Mutating a minibinder against the flagellar protein FlgC

The target is the flagellar biosynthesis protein FlgC from Desulfobulbales: MISGIQSALSGAQAFSAKIESNAHNIANLNTEGYRKSRVVLSAGVAQSVQATVGRVDAPGPVVNEETAQGYAVRELSNVDLGEEIPDLMRNTHGYAANLRTVQVSDNMLQTLLDIKA

The starting design is a minibinder of 94 residues: SKFAEYLSQVEELIELLREMFEEAEEFVDEEPELIKILEQLAKILKKTYKELEEVLKSQPNVSPEEEKRARKNLKEMEELIKEIEKVIEKAKKN

Structure prediction before any mutation:
């Protein structure tokens, strides 16, 4: 009963970390040489889920940019909005679903206490 | 009745967890970390199954309709657990 609520809360925290990673990657889309982050989920203590942030070391594309002195070579970030936006939407849905699970589990606990009273 | 209210909440939980499962299943091959979420869903279902089973045994005046709802909920949870565990096993082989 308590462990079910704790598991749903850790799930919400895990998706929150993934959303923060998505937001950071998107904020750095145009940052030269930026390497995107990814969140890895693992089993934690007491039936919890833990999030660990890692870096994806693949290089971004290289472009020539026009400057006052001609063209300069610049490495773009390895962030791909085609991946990041759908990923953010999925993580937002996962976050919301975990919060709703907490709400339903809490309501069930209250109802069980009323039954046994 | 409070038992009927509990059954309705169990049914709501089953629907929610099924939606979460179907969404995770669609992308688990692309995002293996979703396996941990699937394991969490199965744990919630197993705990809820045991709780409903215990309440059903302890209730002295369960109507035939309430008993039928409870047994349907138990069966649905059992089937969903099996589906989730099958997807987990398949995903771990990748």
């Amino acid at each position: 009963m308590i462990s079910g609520i704790q598991s749903a809360l850790s799930g919400a925290q895990a998706f929150s970390a993934k959303i923060e990673s998505n937001a950071h990657n998107i904020a750095n889309l145009n940052t030269e040489g930026y390497r995107k982050s990814r969140v890895v989920l693992s089993a934690g203590v007491a039936q919890s889920v833990q999030a660990t942030v890692g870096r994806v070391d693949a290089p971004g594309p290289v472009v020539n940019e026009e400057t006052a002195q001609g063209y300069a070579v610049r490495e773009l970030s390895n962030v791909d909005l085609g991946e990041e936006i759908p990923d953010l939407m999925r993580n937002t849905h996962g976050y919301a679903a975990n919060l709703r699970t907490v709400q339903v589990s809490d309501n069930m606990l209250q109802t069980l206490l009323d039954i046994k009273a | 009745s409070k038992f009927a209210e509990y059954l309705s909440q169990v049914e709501e939980l089953i629907e929610l967890l099924r939606e979460m499962f179907e969404e995770a299943e669609e992308f688990v091959d692309e995002e293996p970390e979703l396996i941990k979420i699937l394991e969490q869903l199965a744990k919630i279902l197993k705990k809820t199954y045991k709780e409903l089973e215990e309440v059903l045994k302890s209730q002295p005046n369960v109507s035939p309709e309430e008993e039928k709802r409870a047994r349907k909920n138990l069966k649905e949870m059992e089937e969903l657990i099996k589906e989730i565990e099958k997807v987990i096993e398949k995903a771990k082989k990748n």

The binder's first helix lies along a FlgC helix running from R90 to I115, where nonpolar side chains alternate with polar and charged ones. Its second helix meets target S7, F15 and K18, and a strand carrying L41 and S42. All structures and binding effects here are inferred by computation, not observed in experiments.

What happens with K36→Y, in the binder's second helix? It is predicted to strengthen binding greatly and becomes the running best. Lysine rests against target S42, whereas tyrosine covers L41, S42, A43 and V49. A broad ring probably suits this largely nonpolar strand surface better than a flexible, charged chain does.

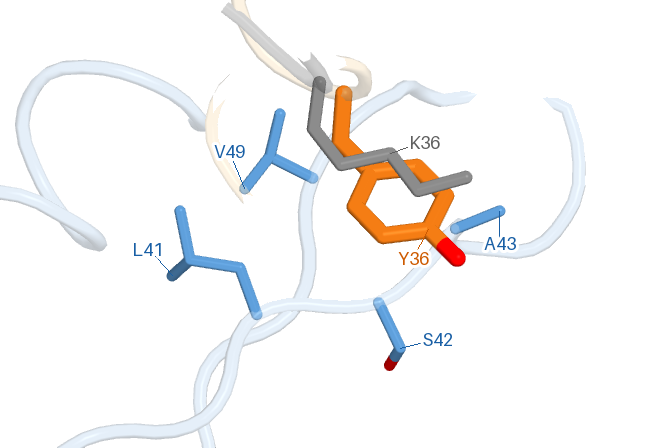
K36→Y beside target L41, S42, A43 and V49, with the old side chain gray, the new one orange and target residues blue. Dashes in these pictures mark polar contacts in a single prediction; some don't hold up in repeat predictions, and the text doesn't count them.

How does K43→S, farther along that helix, fare? Predicted binding is about the same, so K43 stays. Serine still touches target Q47 but gives up the hydrogen bond to its backbone, which suggests that bond contributes little.

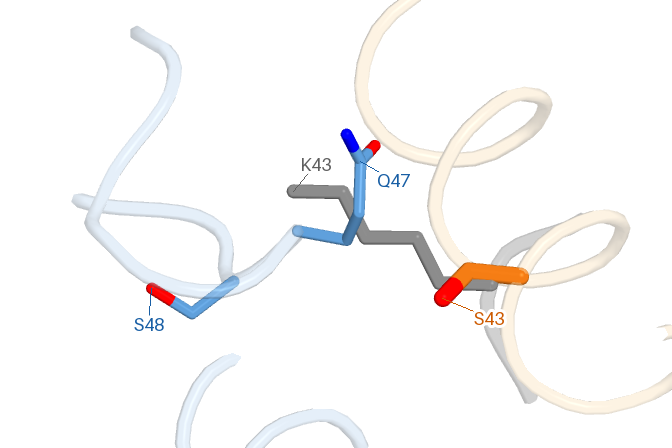
K43→S near target Q47 and S48.

What does Y6→M do in the first helix? It is predicted to weaken binding and is dropped. Both side chains meet target M108, but methionine contacts I115 in place of L112. The rigid ring may fill this hydrophobic patch better than a slender chain.

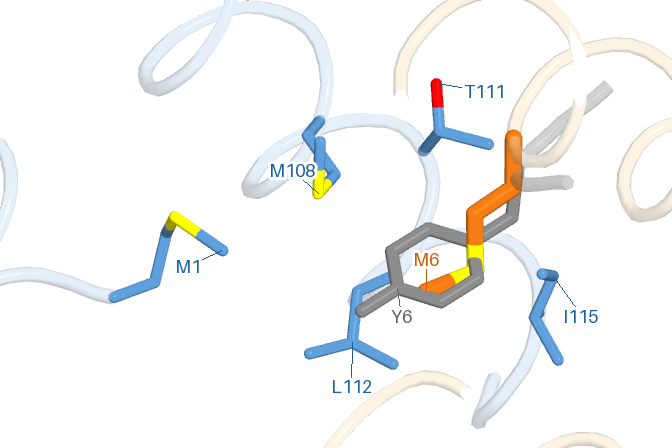
Y6→M among target M108, T111, L112 and I115.

Does Q59→L, in a binder loop, matter? The round leaves predicted binding essentially unchanged, and the running best stands. Leucine settles against target I115, which glutamine only grazes, but this contact at the edge of the site brings no evident benefit.

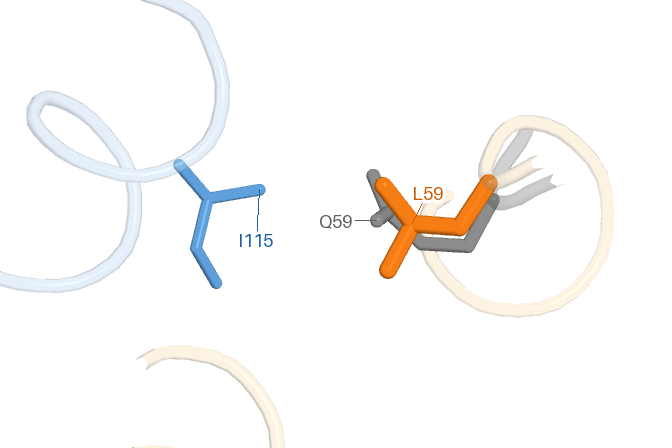
Q59→L beside target I115.

What comes of pairing L16→I in the first helix with Q40→N in the second? Together they are predicted to strengthen binding, and both are carried forward. Isoleucine keeps target R100 and trades V104 for A97. The shorter asparagine preserves the hydrogen bond to the backbone of target S7, while losing V49 and a hydrogen bond to N98 in this model. The helices may seat more comfortably, but neither mutation can be credited alone.

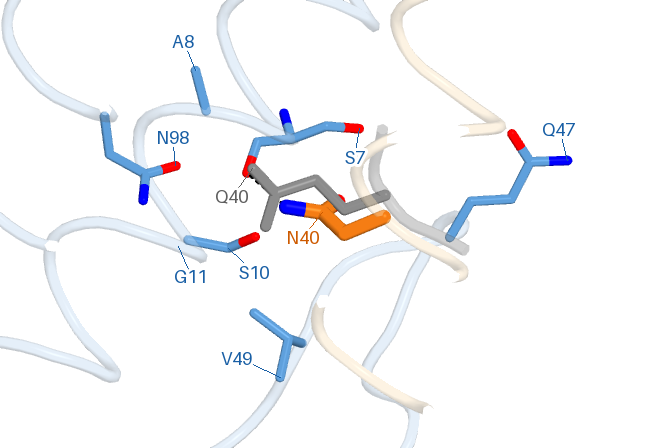
Q40→N near target S7, V49 and N98.

And M20→V with I37→T, again one in each helix? The pair is predicted to weaken binding greatly and is discarded. Valine scarcely reaches target A97, where methionine rests. Threonine loses isoleucine's contacts with target L41 and V49 and only brushes F15. Shrinking both side chains and making one polar probably leaves the middle of the interface poorly filled, though their shares cannot be separated.

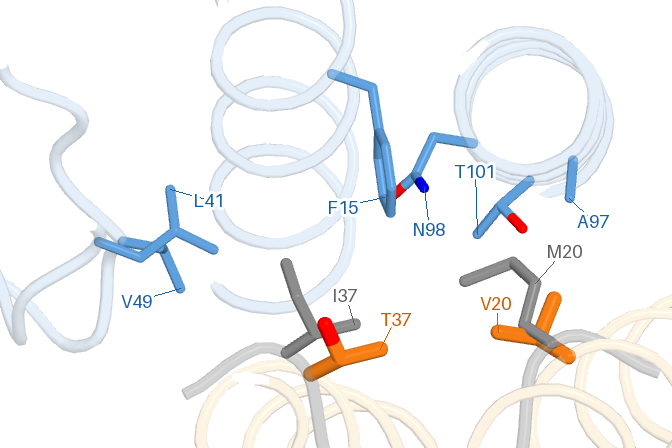
I37→T and M20→V with target F15, L41, V49 and A97.

What follows from V55→M, near the end of the second helix? Predicted binding holds steady, and valine stays. Methionine reaches target I115 as well as L112, while binder E51 loses contact with L112, so gain and loss may cancel.

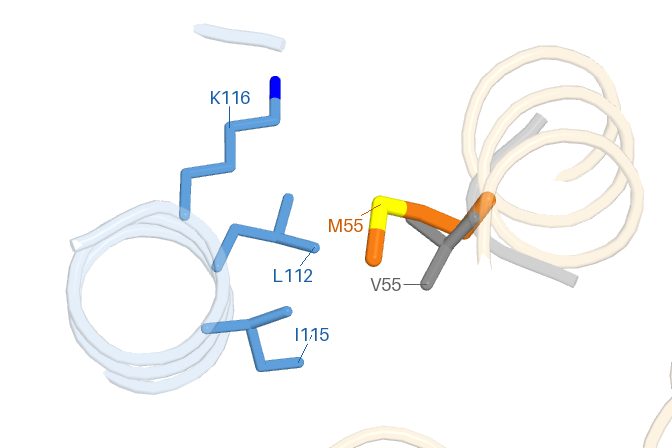
V55→M beside target L112 and I115.

How do L13→S and F27→L, both in the first helix, turn out? They are predicted to weaken binding sharply, and neither is kept. In the running best, L13 lies against target T101 and M108, and F27 against R90. The mutant cannot be placed reliably on the target, so its contacts are unknown. Loss of hydrophobic surface at either position is a plausible cause.

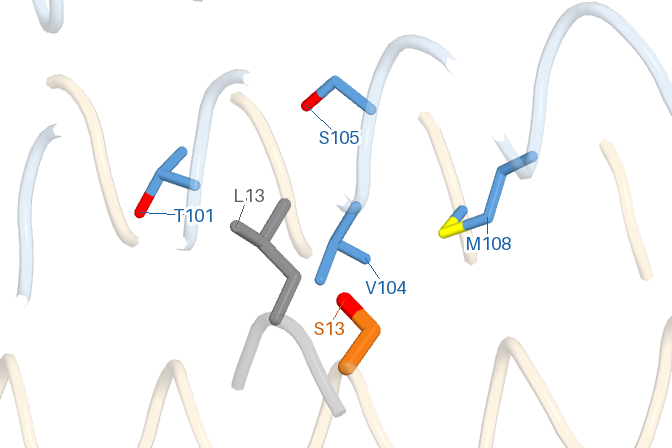
L13→S with target T101, V104, S105 and M108.

What about E23→Y, in the same helix? This mutation is predicted to weaken binding, so E23 remains. Glutamate only skims target R90 and H93, while tyrosine leans on R90. That added contact does not explain the result, though removing a negative charge near arginine may matter.

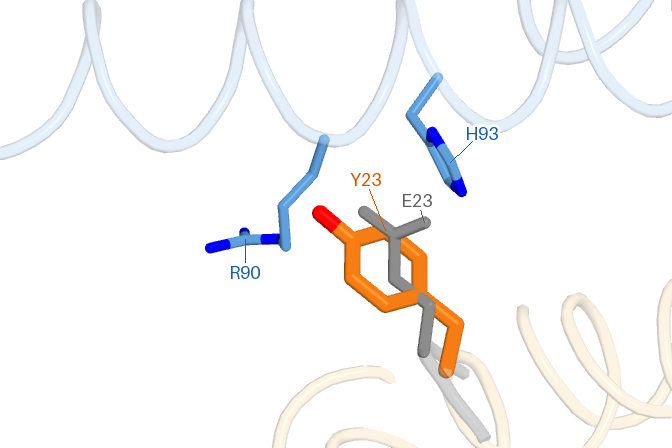
E23→Y near target R90 and H93.

Does V10→T, also in the first helix, make a difference? No real change in binding is predicted, and it is not adopted. These similarly shaped residues both sit at the fringe of target M108, perhaps too far away for the added hydroxyl to matter.

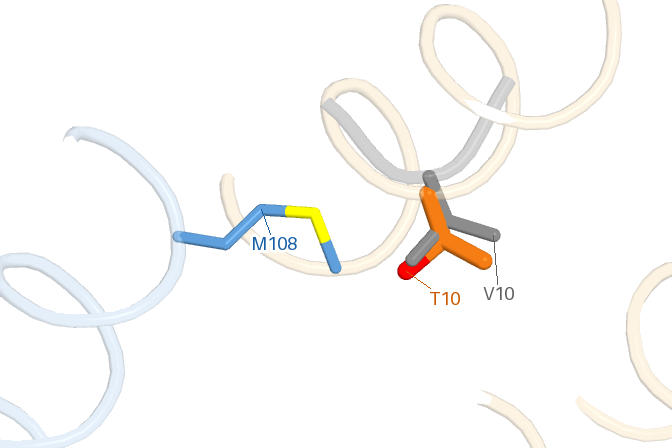
V10→T near target M108.

What if the first helix takes F3→M and L17→M together? Predicted binding stays level, leaving the running best in place. Position 3 hardly reaches target I115 either way. M17 moves onto target T101 as binder L13 leaves it, which looks like a redistribution of packing.

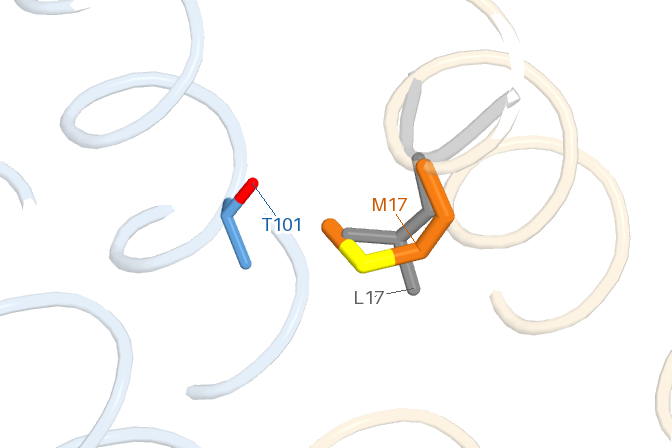
L17→M beside target T101.

How does E5→T, near the binder's N terminus, perform? It has little predicted effect on binding and is set aside. Both residues touch target T111, so that contact apparently needs neither glutamate's length nor its charge.

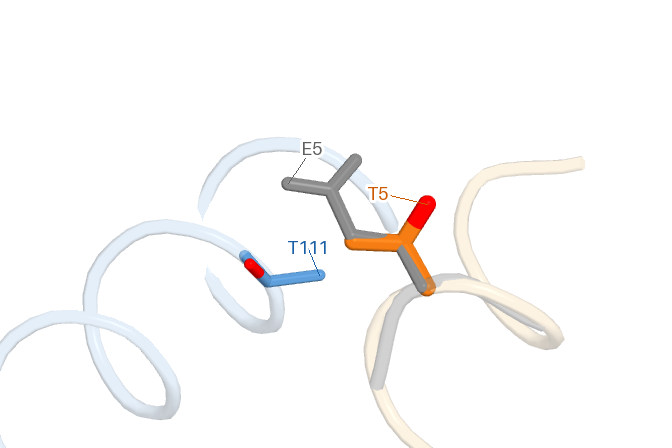
E5→T beside target T111.

What does E33→D do at the start of the second helix? It is predicted to strengthen binding and joins the running best. Aspartate retains the packing and backbone hydrogen bond with target L41, but gives up the V40 contact and a salt bridge to R38. These losses do not explain the gain. Possibly the shorter chain makes the same hydrogen bond at a lower cost in flexibility.

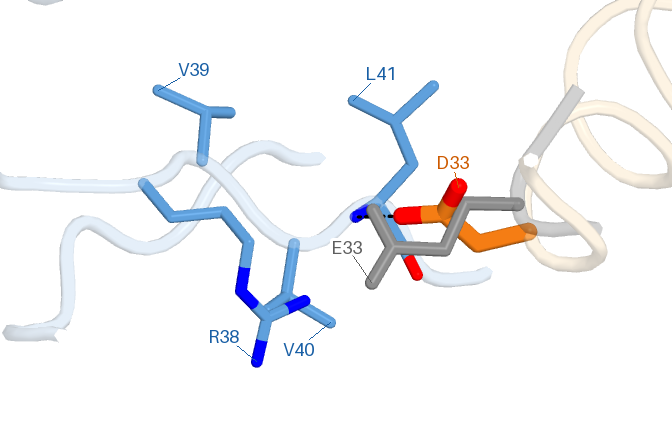
E33→D along target R38, V39, V40 and L41.

Where does N40→V, in the middle of that helix, lead? Predicted binding is much the same, and asparagine is retained. Valine cannot hydrogen bond to the backbone of target S7 through its side chain, but it fits against S7, S48 and V49. Nonpolar packing may make up for the lost bond.

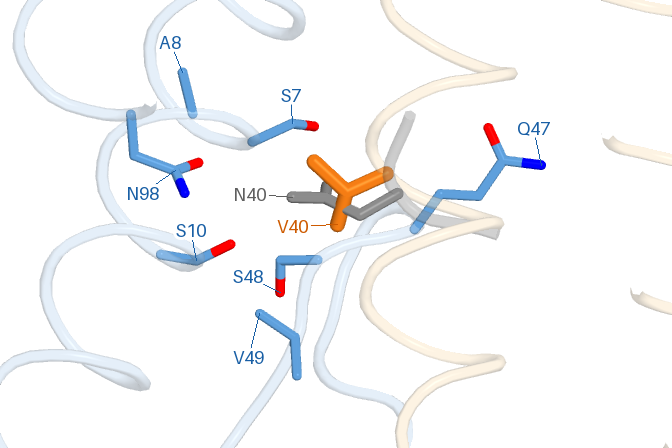
N40→V among target S7, S48 and V49.

What is the effect of M20→N with F27→Y in the first helix? The combination is predicted to weaken binding and is rejected. Asparagine keeps target A97 but loses N98, and binder I16 also comes away from A97. Tyrosine meets target R90 as phenylalanine does. As in the round with M20→V, shortening position 20 is a suspect, but neither round isolates it.

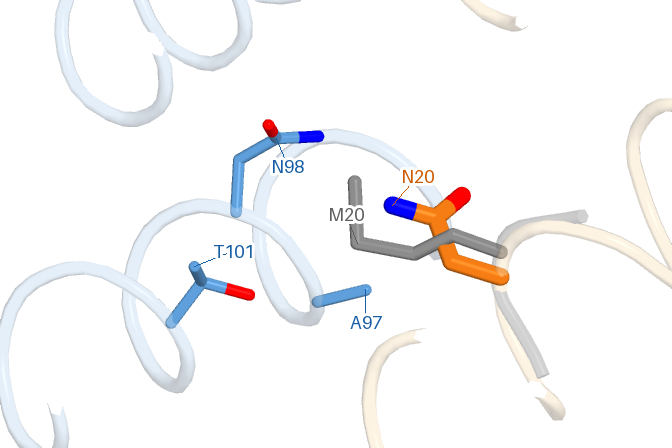
M20→N near target A97, N98 and T101.

Does Q9→E, in the first helix, shift anything? Binding is predicted to be about equal, so Q9 stays. Glutamate holds the contacts with target N107 and M108 without the hydrogen bond to T111, suggesting that bond is dispensable.

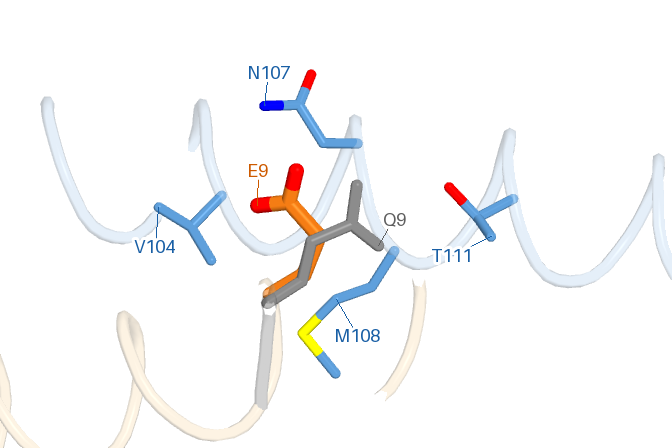
Q9→E beside target N107, M108 and T111.

What does L13→M bring to that helix? Predicted binding scarcely moves, and leucine remains. Methionine adds target V104 and S105 to leucine's T101 and M108. Either hydrophobic chain seems adequate, with methionine's flexibility perhaps offsetting its reach.

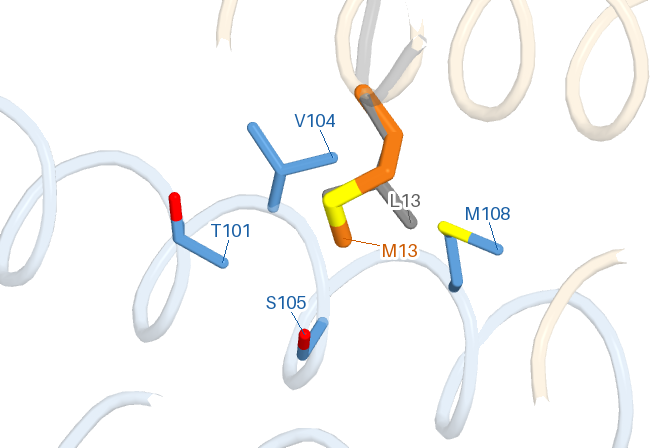
L13→M among target T101, V104, S105 and M108.

The best design overall carries L16→I, E33→D, K36→Y and Q40→N. Its interface is modelled with confidence, and it is predicted to bind far more strongly than the starting design.

Its sequence is: SKFAEYLSQVEELIEILREMFEEAEEFVDEEPDLIYILENLAKILKKTYKELEEVLKSQPNVSPEEEKRARKNLKEMEELIKEIEKVIEKAKKN

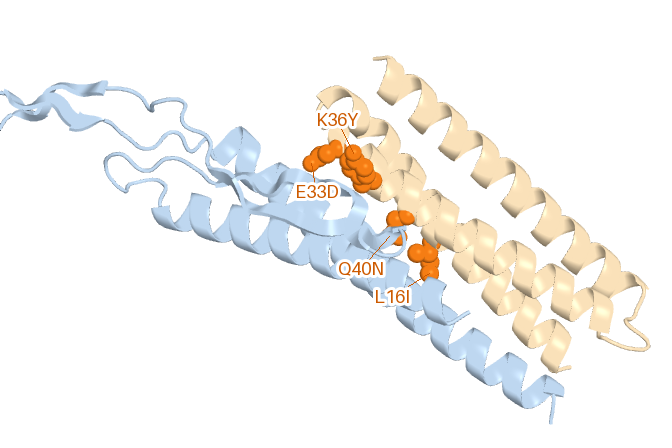
The final complex, with FlgC pale blue, the binder pale orange and the side chains that differ from the start as orange spheres.

Against FlgC's strands, the predictions favor an aromatic side chain at binder position 36, where tyrosine gives the largest gain, and a short aspartate at 33 that bonds to the backbone of target L41. They also favor I16 and N40 as a pair, although valine serves about equally at 40.

Along the target helix, the predictions favor tyrosine at binder position 6, against target M108 and L112. They appear to favor substantial hydrophobic residues across the rest of the interface too: leucine or methionine at 13, methionine at 20, phenylalanine at 27 and isoleucine at 37. The evidence that these positions matter comes from paired mutations, so their individual importance is uncertain.

The predictions argue against making those residues smaller or more polar, replacing the ring at 6 with methionine, or putting tyrosine at 23. Extra contact with target I115 from binder position 55 or 59 brings no predicted gain in binding.